Biochemist: The target is an RRM domain-containing protein from the yeast Komagataella, possibly just part of it: MATLYVRNLNEKVSVNTLKKKLDELFSPYGNVLAITAHKNLKMKGQAFVAYAKQENAIDAVQSLQGTMLFDKQLEIQDATSQSDAVLKETLGKTEFEDYLKKRKVEKEQKNRKRASSDEEPKQKTKRIKIVINNEPNKLLLLQKVDPELTSADIKSIFDKFQGLKEINLVKPRNLALIEFTEESAAVICKEALGQTIQIKNHECYLTYAKK

The starting design is a 63-residue minibinder: DEEEEEEFEEEFEEMKEEMKEILKKLKKSGEINEEEREKYKRQYKNYAYAYYLLYEEYLEFIA

Co-folded model of the target and the binder:
Amino acid sequence: MATLYVRNLNEKVSVNTLKKKLDELFSPYGNVLAITAHKNLKMKGQAFVAYAKQENAIDAVQSLQGTMLFDKQLEIQDATSQSDAVLKETLGKTEFEDYLKKRKVEKEQKNRKRASSDEEPKQKTKRIKIVINNEPNKLLLLQKVDPELTSADIKSIFDKFQGLKEINLVKPRNLALIEFTEESAAVICKEALGQTIQIKNHECYLTYAKK
Amino acid sequence: DEEEEEEFEEEFEEMKEEMKEILKKLKKSGEINEEEREKYKRQYKNYAYAYYLLYEEYLEFIA
């Protein structure tokens, strides 16, 4: 899998139109798994295009770089880990796998050191940023989901609302996505719960996911 | 800010590993039913959205 970061897109074009045109433009180069675009002020004019195969993404970058779309030239970058790809090419398969294992061990050692040290507690939560979006959507985003919380804990809060379709917990990002069958059902839920929710004495933040 | 850069790198790696595992389950298509396939597709879509949010944070960090 490889993800491309696309910039310099026309900011006046709707997200749906942009996604459709990007799909038309990128699909000839391979199987496109996802196209993500957003209207927020910081991400306007930007999109991500995910391919099933890295080689197809490479071909797309070379072929589409600087292509005109909606009167602006595309600026395309590989958003997948470029350093991992270069290391694999340089080190060879066996050495690259050893590098990945070493990185996992170092991460576990850091977590173990934090758990065992009472004199110098380290917090990795300093750069947590809360997304706030008031544009209604049938998909809700629950943020600051403590690792202690489970899908069942989250479901117990949302199960009482009509139209609940699915809850997906994304543990590495400490967030959950709550989908309703209709936008009106999600609005009722969001209005009833508000932006701040307590789940098992953990404070979480609820907002609409961006379309 | 070396510590924050390292934190971002770790988070990107965790997300990529989780997304790879979901993709492996989808590639075993002959051994899962349609409901399971749709479940993994939705899970992958949600993880891709979370990856995008992480990338937004990173862009703000390096700005």
């Amino acid at each position: 899998m490889a993800t491309l970061y696309v910039r310099n897109l026309n900011e006046k074009v709707s997200v749906n139109t942009l996604k459709k045109k990007l799909d038309e433009l990128f699909s000839p180069y391979g199987n496109v798994l996802a196209i993500t675009a957003h209207k927020n002020l910081k991400m306007k004019g930007q999109a991500f295009v995910a391919y099933a195969k890295q080689e197809n993404a490479i071909d797309a970058v070379q072929s589409l770089q600087g292509t005109m779309l909606f009167d602006k030239q595309l600026e395309i970058q590989d958003a997948t880990s470029q350093s991992d790809a270069v290391l694999k090419e340089t080190l060879g398969k066996t050495e690259f796998e050893d590098y990945l294992k070493k990185r996992k061990v170092e991460k576990e050692q850091k977590n173990r050191k934090r758990a065992s040290s009472d004199e110098e507690p380290k917090q990795k939560t300093k750069r947590i940023k809360i997304v706030i979006n008031n544009e209604p959507n049938k998909l809700l985003l629950l943020q600051k989901v403590d690792p202690e919380l489970t899908s069942a804990d989250i479901k117990s809060i949302f199960d009482k609302f009509q139209g609940l379709k699915e809850i997906n917990l994304v543990k590495p990002r400490n967030l959950a996505l709550i989908e309703f069958t209709e936008e009106s059902a999600a609005v009722i839920c969001k209005e009833a719960l508000g932006q701040t929710i307590q789940i098992k004495n953990h404070e979480c933040y609820l907002t609409y996911a961006k379309k | 800010d070396e510590e924050e850069e390292e934190e971002f790198e770790e988070e990107f790696e965790e997300m990529k590993e989780e997304m790879k595992e979901i993709l492996k389950k989808l590639k075993k298509s002959g051994e899962i039913n349609e409901e399971e396939r749709e479940k993994y597709k939705r899970q992958y879509k949600n993880y891709a959205y979370a990856y995008y949010l992480l990338y937004e944070e990173y862009l703000e960090f390096i700005a």

Where does it sit?

Structural biologist: Its two helices meet the target around V170, P172 and L177, near the basic R127 and R173. All structures and effects here are model predictions, untested by experiment.

Biochemist: In binder helix 2, L54 packs against target R173, and E57 forms salt bridges with target R127 and R173. Does L54S+E57D help or hurt?

Structural biologist: It is predicted to hurt. The mutant has no reliable placement. Serine offers less packing surface and aspartate less reach, so either could be responsible.

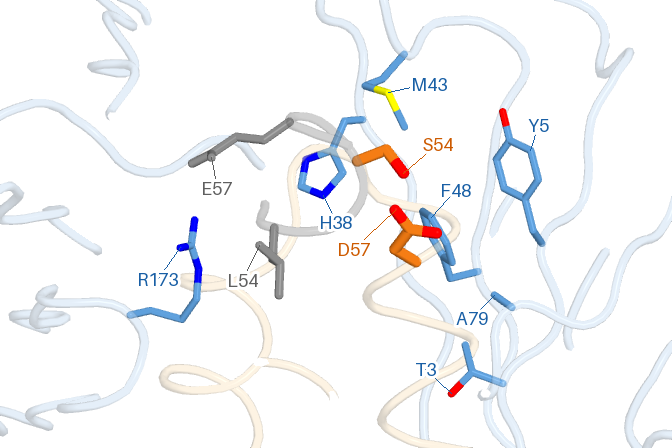
L54S+E57D near target M43, F48 and R173, with old side chains gray, new ones orange and target residues blue. These views use one predicted model apiece and draw its polar contacts as dashes; the text follows the consensus of the predictions, so the two can differ.

Biochemist: Binder F8, Y44, L54 and L59 touch target R127, L33, R173 and M43, respectively. If the running best acquires F8D+Y44W+L54Q+L59V, which way does binding move?

Structural biologist: Downward, the model suggests. The pose is uncertain, and no replacement can be singled out.

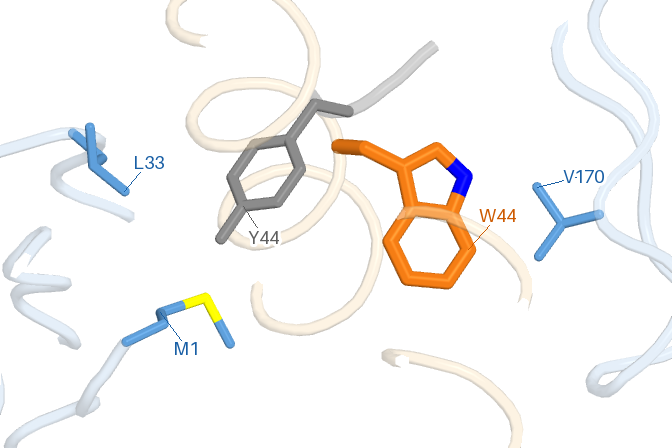
Y44W with target M1, L33 and V170.

Biochemist: M15, in helix 1, lies against target V170, P172 and R173. What would you expect from M15Q+L54F, which also changes the leucine beside R173?

Structural biologist: Expect weaker binding, likely. No dependable pose emerges. Glutamine may be too polar for that patch, or phenylalanine too bulky.

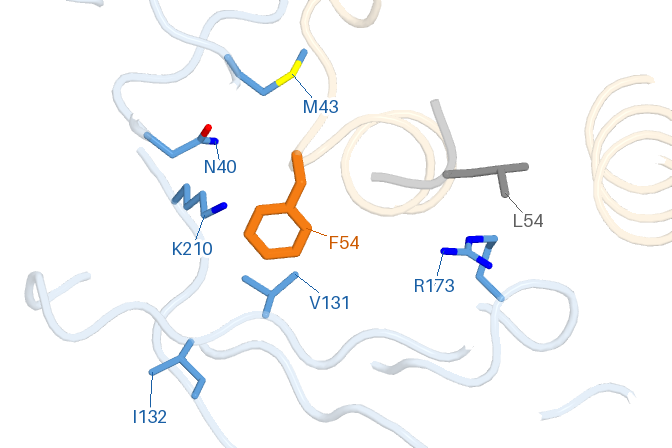
L54F with target V131, I132 and R173.

Biochemist: Does F8Q+L54W, changing residues that lean on target R127 and R173, help or hurt?

Structural biologist: It hurts, by prediction, and the placement is again doubtful. Losing the ring at 8 or crowding position 54 might explain it.

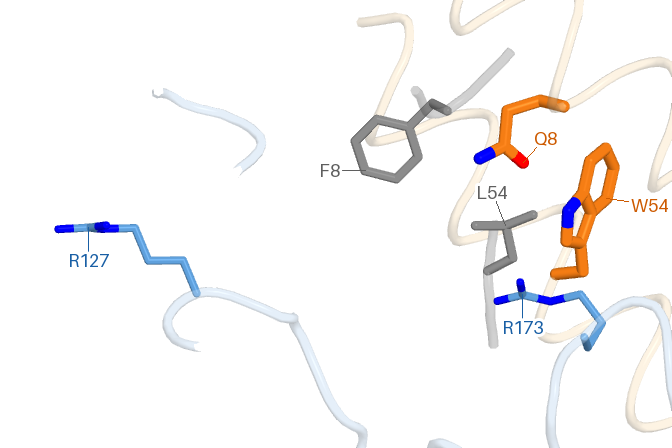
F8Q+L54W with target R127 and R173.

Biochemist: M15 covers the target's P172 patch, and L59 touches target M43. Where would M15S+L59I take binding?

Structural biologist: Downward, most likely, with no convincing pose. I suspect the loss of methionine's long nonpolar chain, though L59I comes with it.

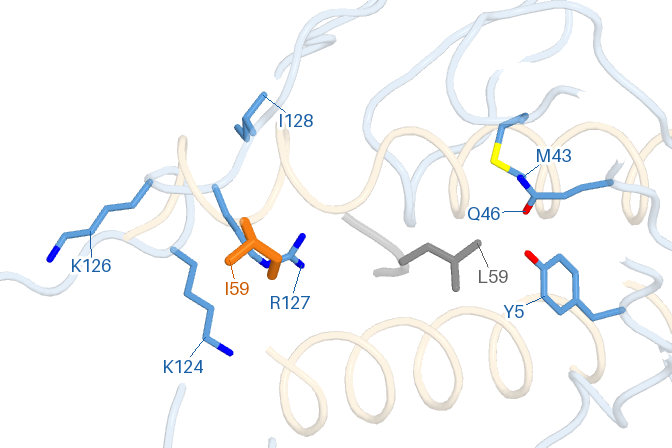
L59I with target Y5, M43 and Q46.

Biochemist: F8 rests on target R127, and E10 pairs with target K124. What about F8R+E10P?

Structural biologist: Expect weaker binding. The model cannot settle on a position. Arginine could repel R127, and proline could disrupt helix 1.

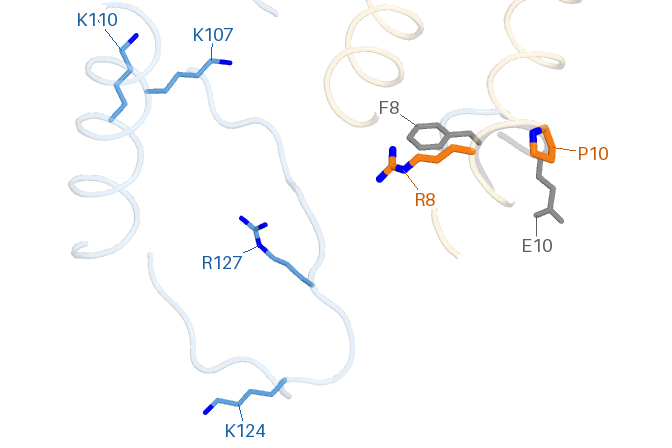
F8R+E10P with target K110, K124 and R127.

Biochemist: E7 packs and forms a salt bridge with target R127, while Y55 touches target F48 and A79. Does E7Q+Y55A help or hurt?

Structural biologist: Neither, in the prediction, so the starting design stays. The pose shifts: Q7 grazes target T125 and K126, A55 has no lasting contact, and binder Y49 gains packing on target K210. The old contacts seem dispensable, or else compensated.

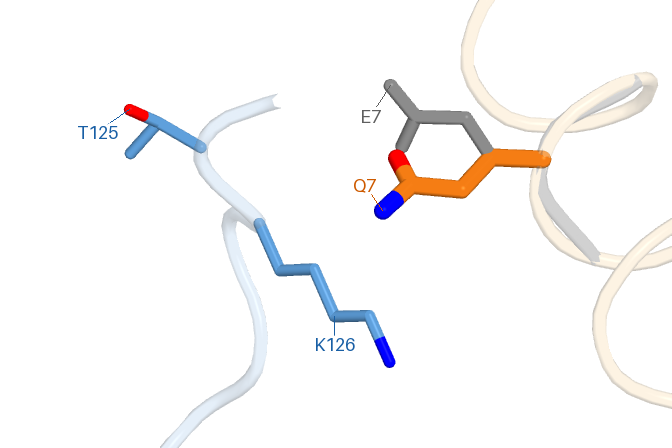
E7Q with target T125 and K126.

Biochemist: In helix 2, N46 touches target N168 and L177, and E60 pairs with target K129. Which way does binding go with N46H+E60D?

Structural biologist: Sharply upward, the model says, and this becomes the running best. H46 keeps both neighbors, adds target L139, and hydrogen-bonds to N168 and E179. D60 keeps the salt bridge. As the pose shifts, binder R42 and Q43 gain packing on target K165 and N168, and A50 makes a backbone hydrogen bond to R173. Histidine's polar ring plausibly suits this mixed surface of leucines and polar groups, but its effect isn't isolated.

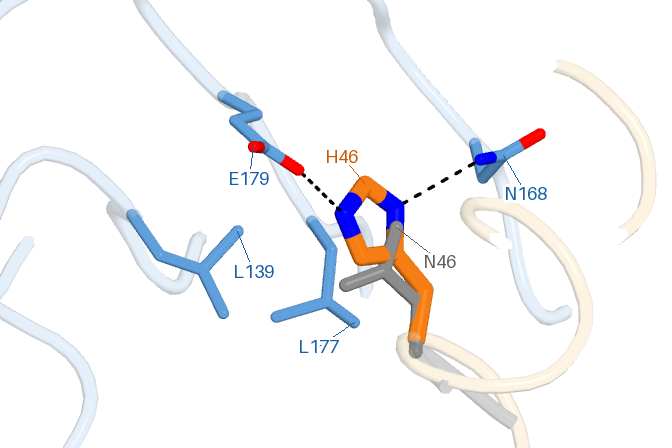
N46H with target L139, N168, L177 and E179.

Biochemist: In helix 1, E4 only brushes target Q123, T125 and R127, while F8 packs on R127. What would you expect from E4I+F8Y?

Structural biologist: Expect stronger binding, so both are carried forward. I4 and Y8 both lie against R127, and a shift brings binder E3 onto target T125. Arginine's hydrocarbon stem and flat tip may welcome nonpolar and aromatic neighbors.

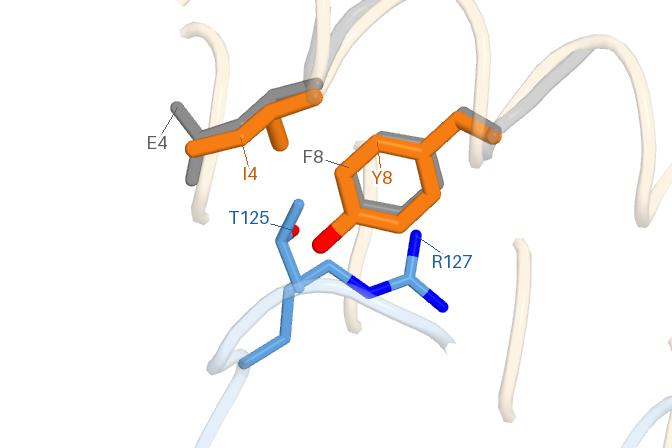
E4I+F8Y with target T125 and R127.

Biochemist: Binder Y52 now lacks a steady partner, and L53 touches target L141. Does Y52F+L53Y help or hurt?

Structural biologist: It is predicted to hurt. F52 reaches target A34 and T36, and Y53 trades L141 for V131. In the shifted pose, binder L59 gains target M43, but E3 and E7 lose target T125. Perhaps tyrosine is too large for the leucine's place.

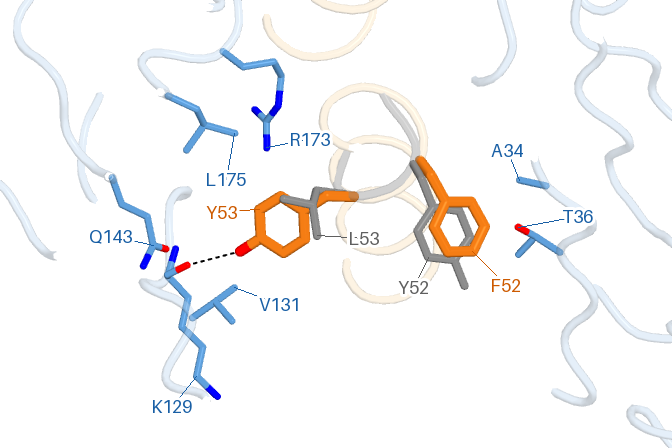
Y52F+L53Y with target A34, T36 and V131.

Biochemist: Binder D1, in a loop, and E9, K16 and K27, in helix 1, make no consistent target contact. Where would D1S+E9F+K16E+K27R move binding?

Structural biologist: Upward, most likely, making this the running best. The pose differs, yet the new residues have no steady partners either, so the contacts don't explain the gain.

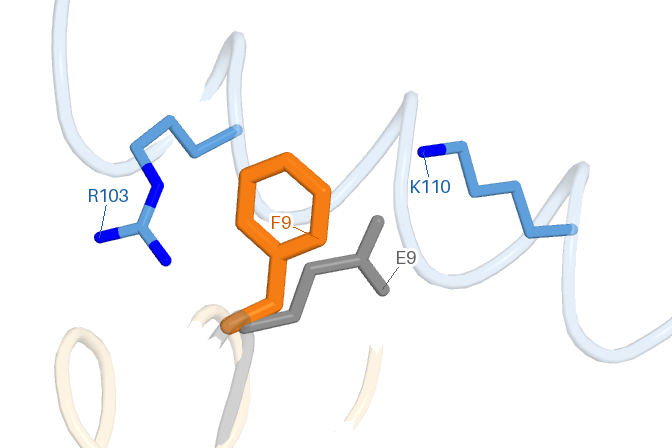
E9F with target R103 and K110.

Biochemist: Q43 packs on target N168, while the binder's terminal A63 has no regular contact. What should I expect from Q43K+A63Q?

Structural biologist: Expect roughly unchanged binding, and neither is kept. Despite a different pose, K43 still meets N168 and Q63 stays free. Either long side chain may serve at 43.

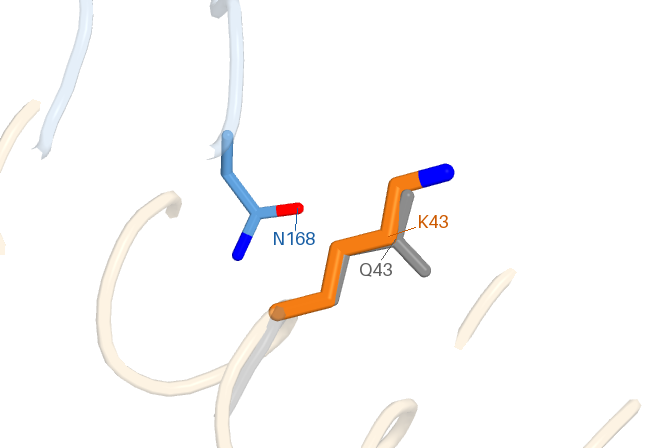
Q43K with target N168.

Biochemist: E14 rests on target P172, and E57 bridges target R127 and R173. Does E14F+E57A help or hurt?

Structural biologist: It hurts badly, in the model. The pose changes, with F14 still on P172 but A57 out of steady contact. The lost salt bridges are the likelier cause, consistent with the earlier mutant carrying E57D.

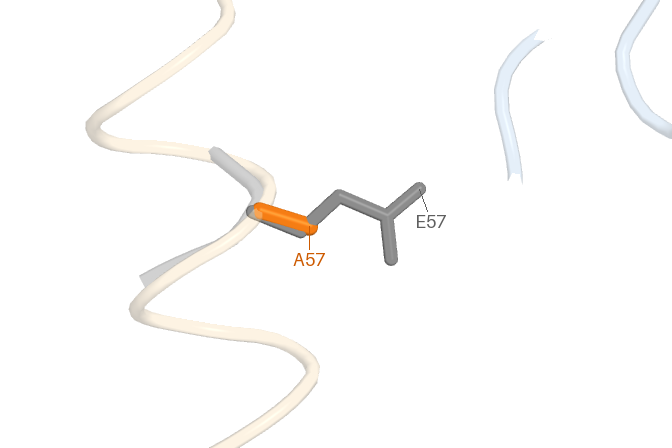
Close-up of E57A, with no target residue near enough to draw.

Biochemist: F9 has no steady partner, while E11 also bridges target R127 and R173. Which direction does F9N+E11R take binding?

Structural biologist: Steeply downward, by prediction. The binder sits differently, N9 remains unengaged, and R11 puts positive charge near R173. Repulsion in place of attraction is the probable reason.

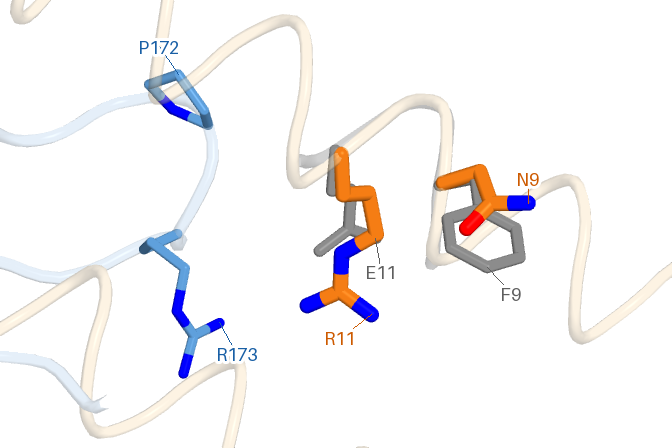
F9N+E11R with target P172 and R173.

Biochemist: Y8 packs on target R127, and K39, in helix 2, skims target E166. What would Y8R+K39R do?

Structural biologist: Expect much weaker binding. In an altered pose, R8 loses its hold and R39 still only skims E166. Every mutant without an aromatic ring at 8 fares worse, suggesting the ring matters, though each has other replacements.

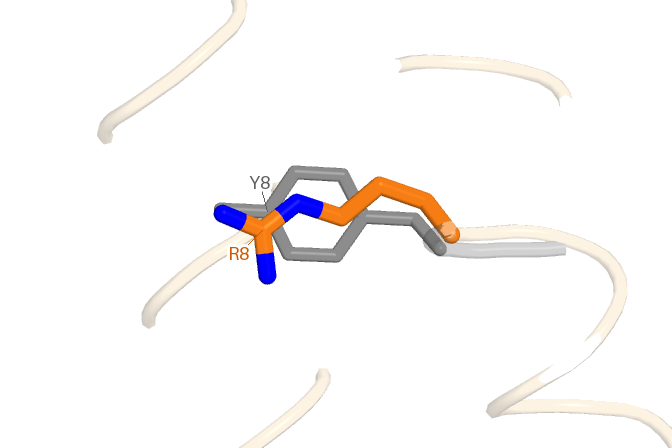
Close-up of Y8R, with no target residue near enough to draw.

Biochemist: E10 now has no stable contact, and L54 lies against target R173. Does E10I+L54N help or hurt?

Structural biologist: It is predicted to hurt considerably. The pose changes, I10 finds no partner, and N54 barely reaches target K129, V131 and R173. Smaller, polar and aromatic replacements at 54 all accompany losses, so leucine's size and nonpolar character may both matter, although none is tried alone.

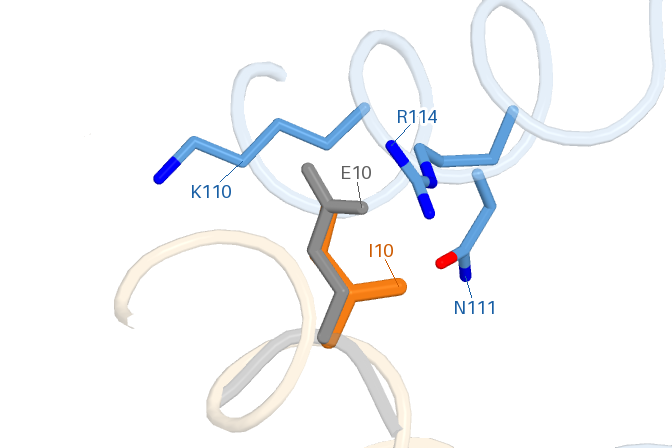
E10I with target K110, N111 and R114.

Biochemist: Which design is best overall?

Structural biologist: The one carrying D1S+E4I+F8Y+E9F+K16E+K27R+N46H+E60D, predicted to be far better than the start, with a confidently modelled interface: SEEIEEEYFEEFEEMEEEMKEILKKLRKSGEINEEEREKYKRQYKHYAYAYYLLYEEYLDFIA

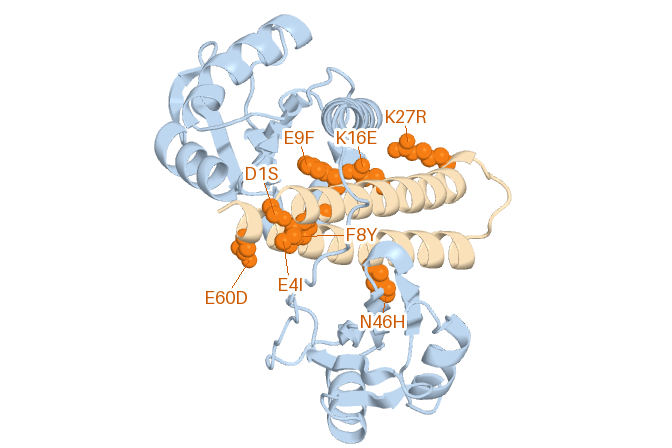
The final complex, target pale blue and binder pale orange, with side chains that differ from the start as orange spheres.

Biochemist: So what does this target want from a binder?

Structural biologist: The predictions favor glutamates at binder 11 and 57 facing target R127 and R173, with isoleucine at 4 and an aromatic ring at 8 against R127. They favor methionine at 15 over target V170 and P172, and leucines at 53 and 54 against L141 and R173. Histidine at 46 supplies packing and hydrogen bonds around target N168 and E179, supported by binder R42 pairing with E166, and Y47 and Y49 bonding to the target's backbone.

They disfavor positive charge at 8 or 11, shorter side chains at 57, polar ones at 15 or 54, and bulky rings at 53 or 54. Since the replacements always come in groups, each preference remains an inference.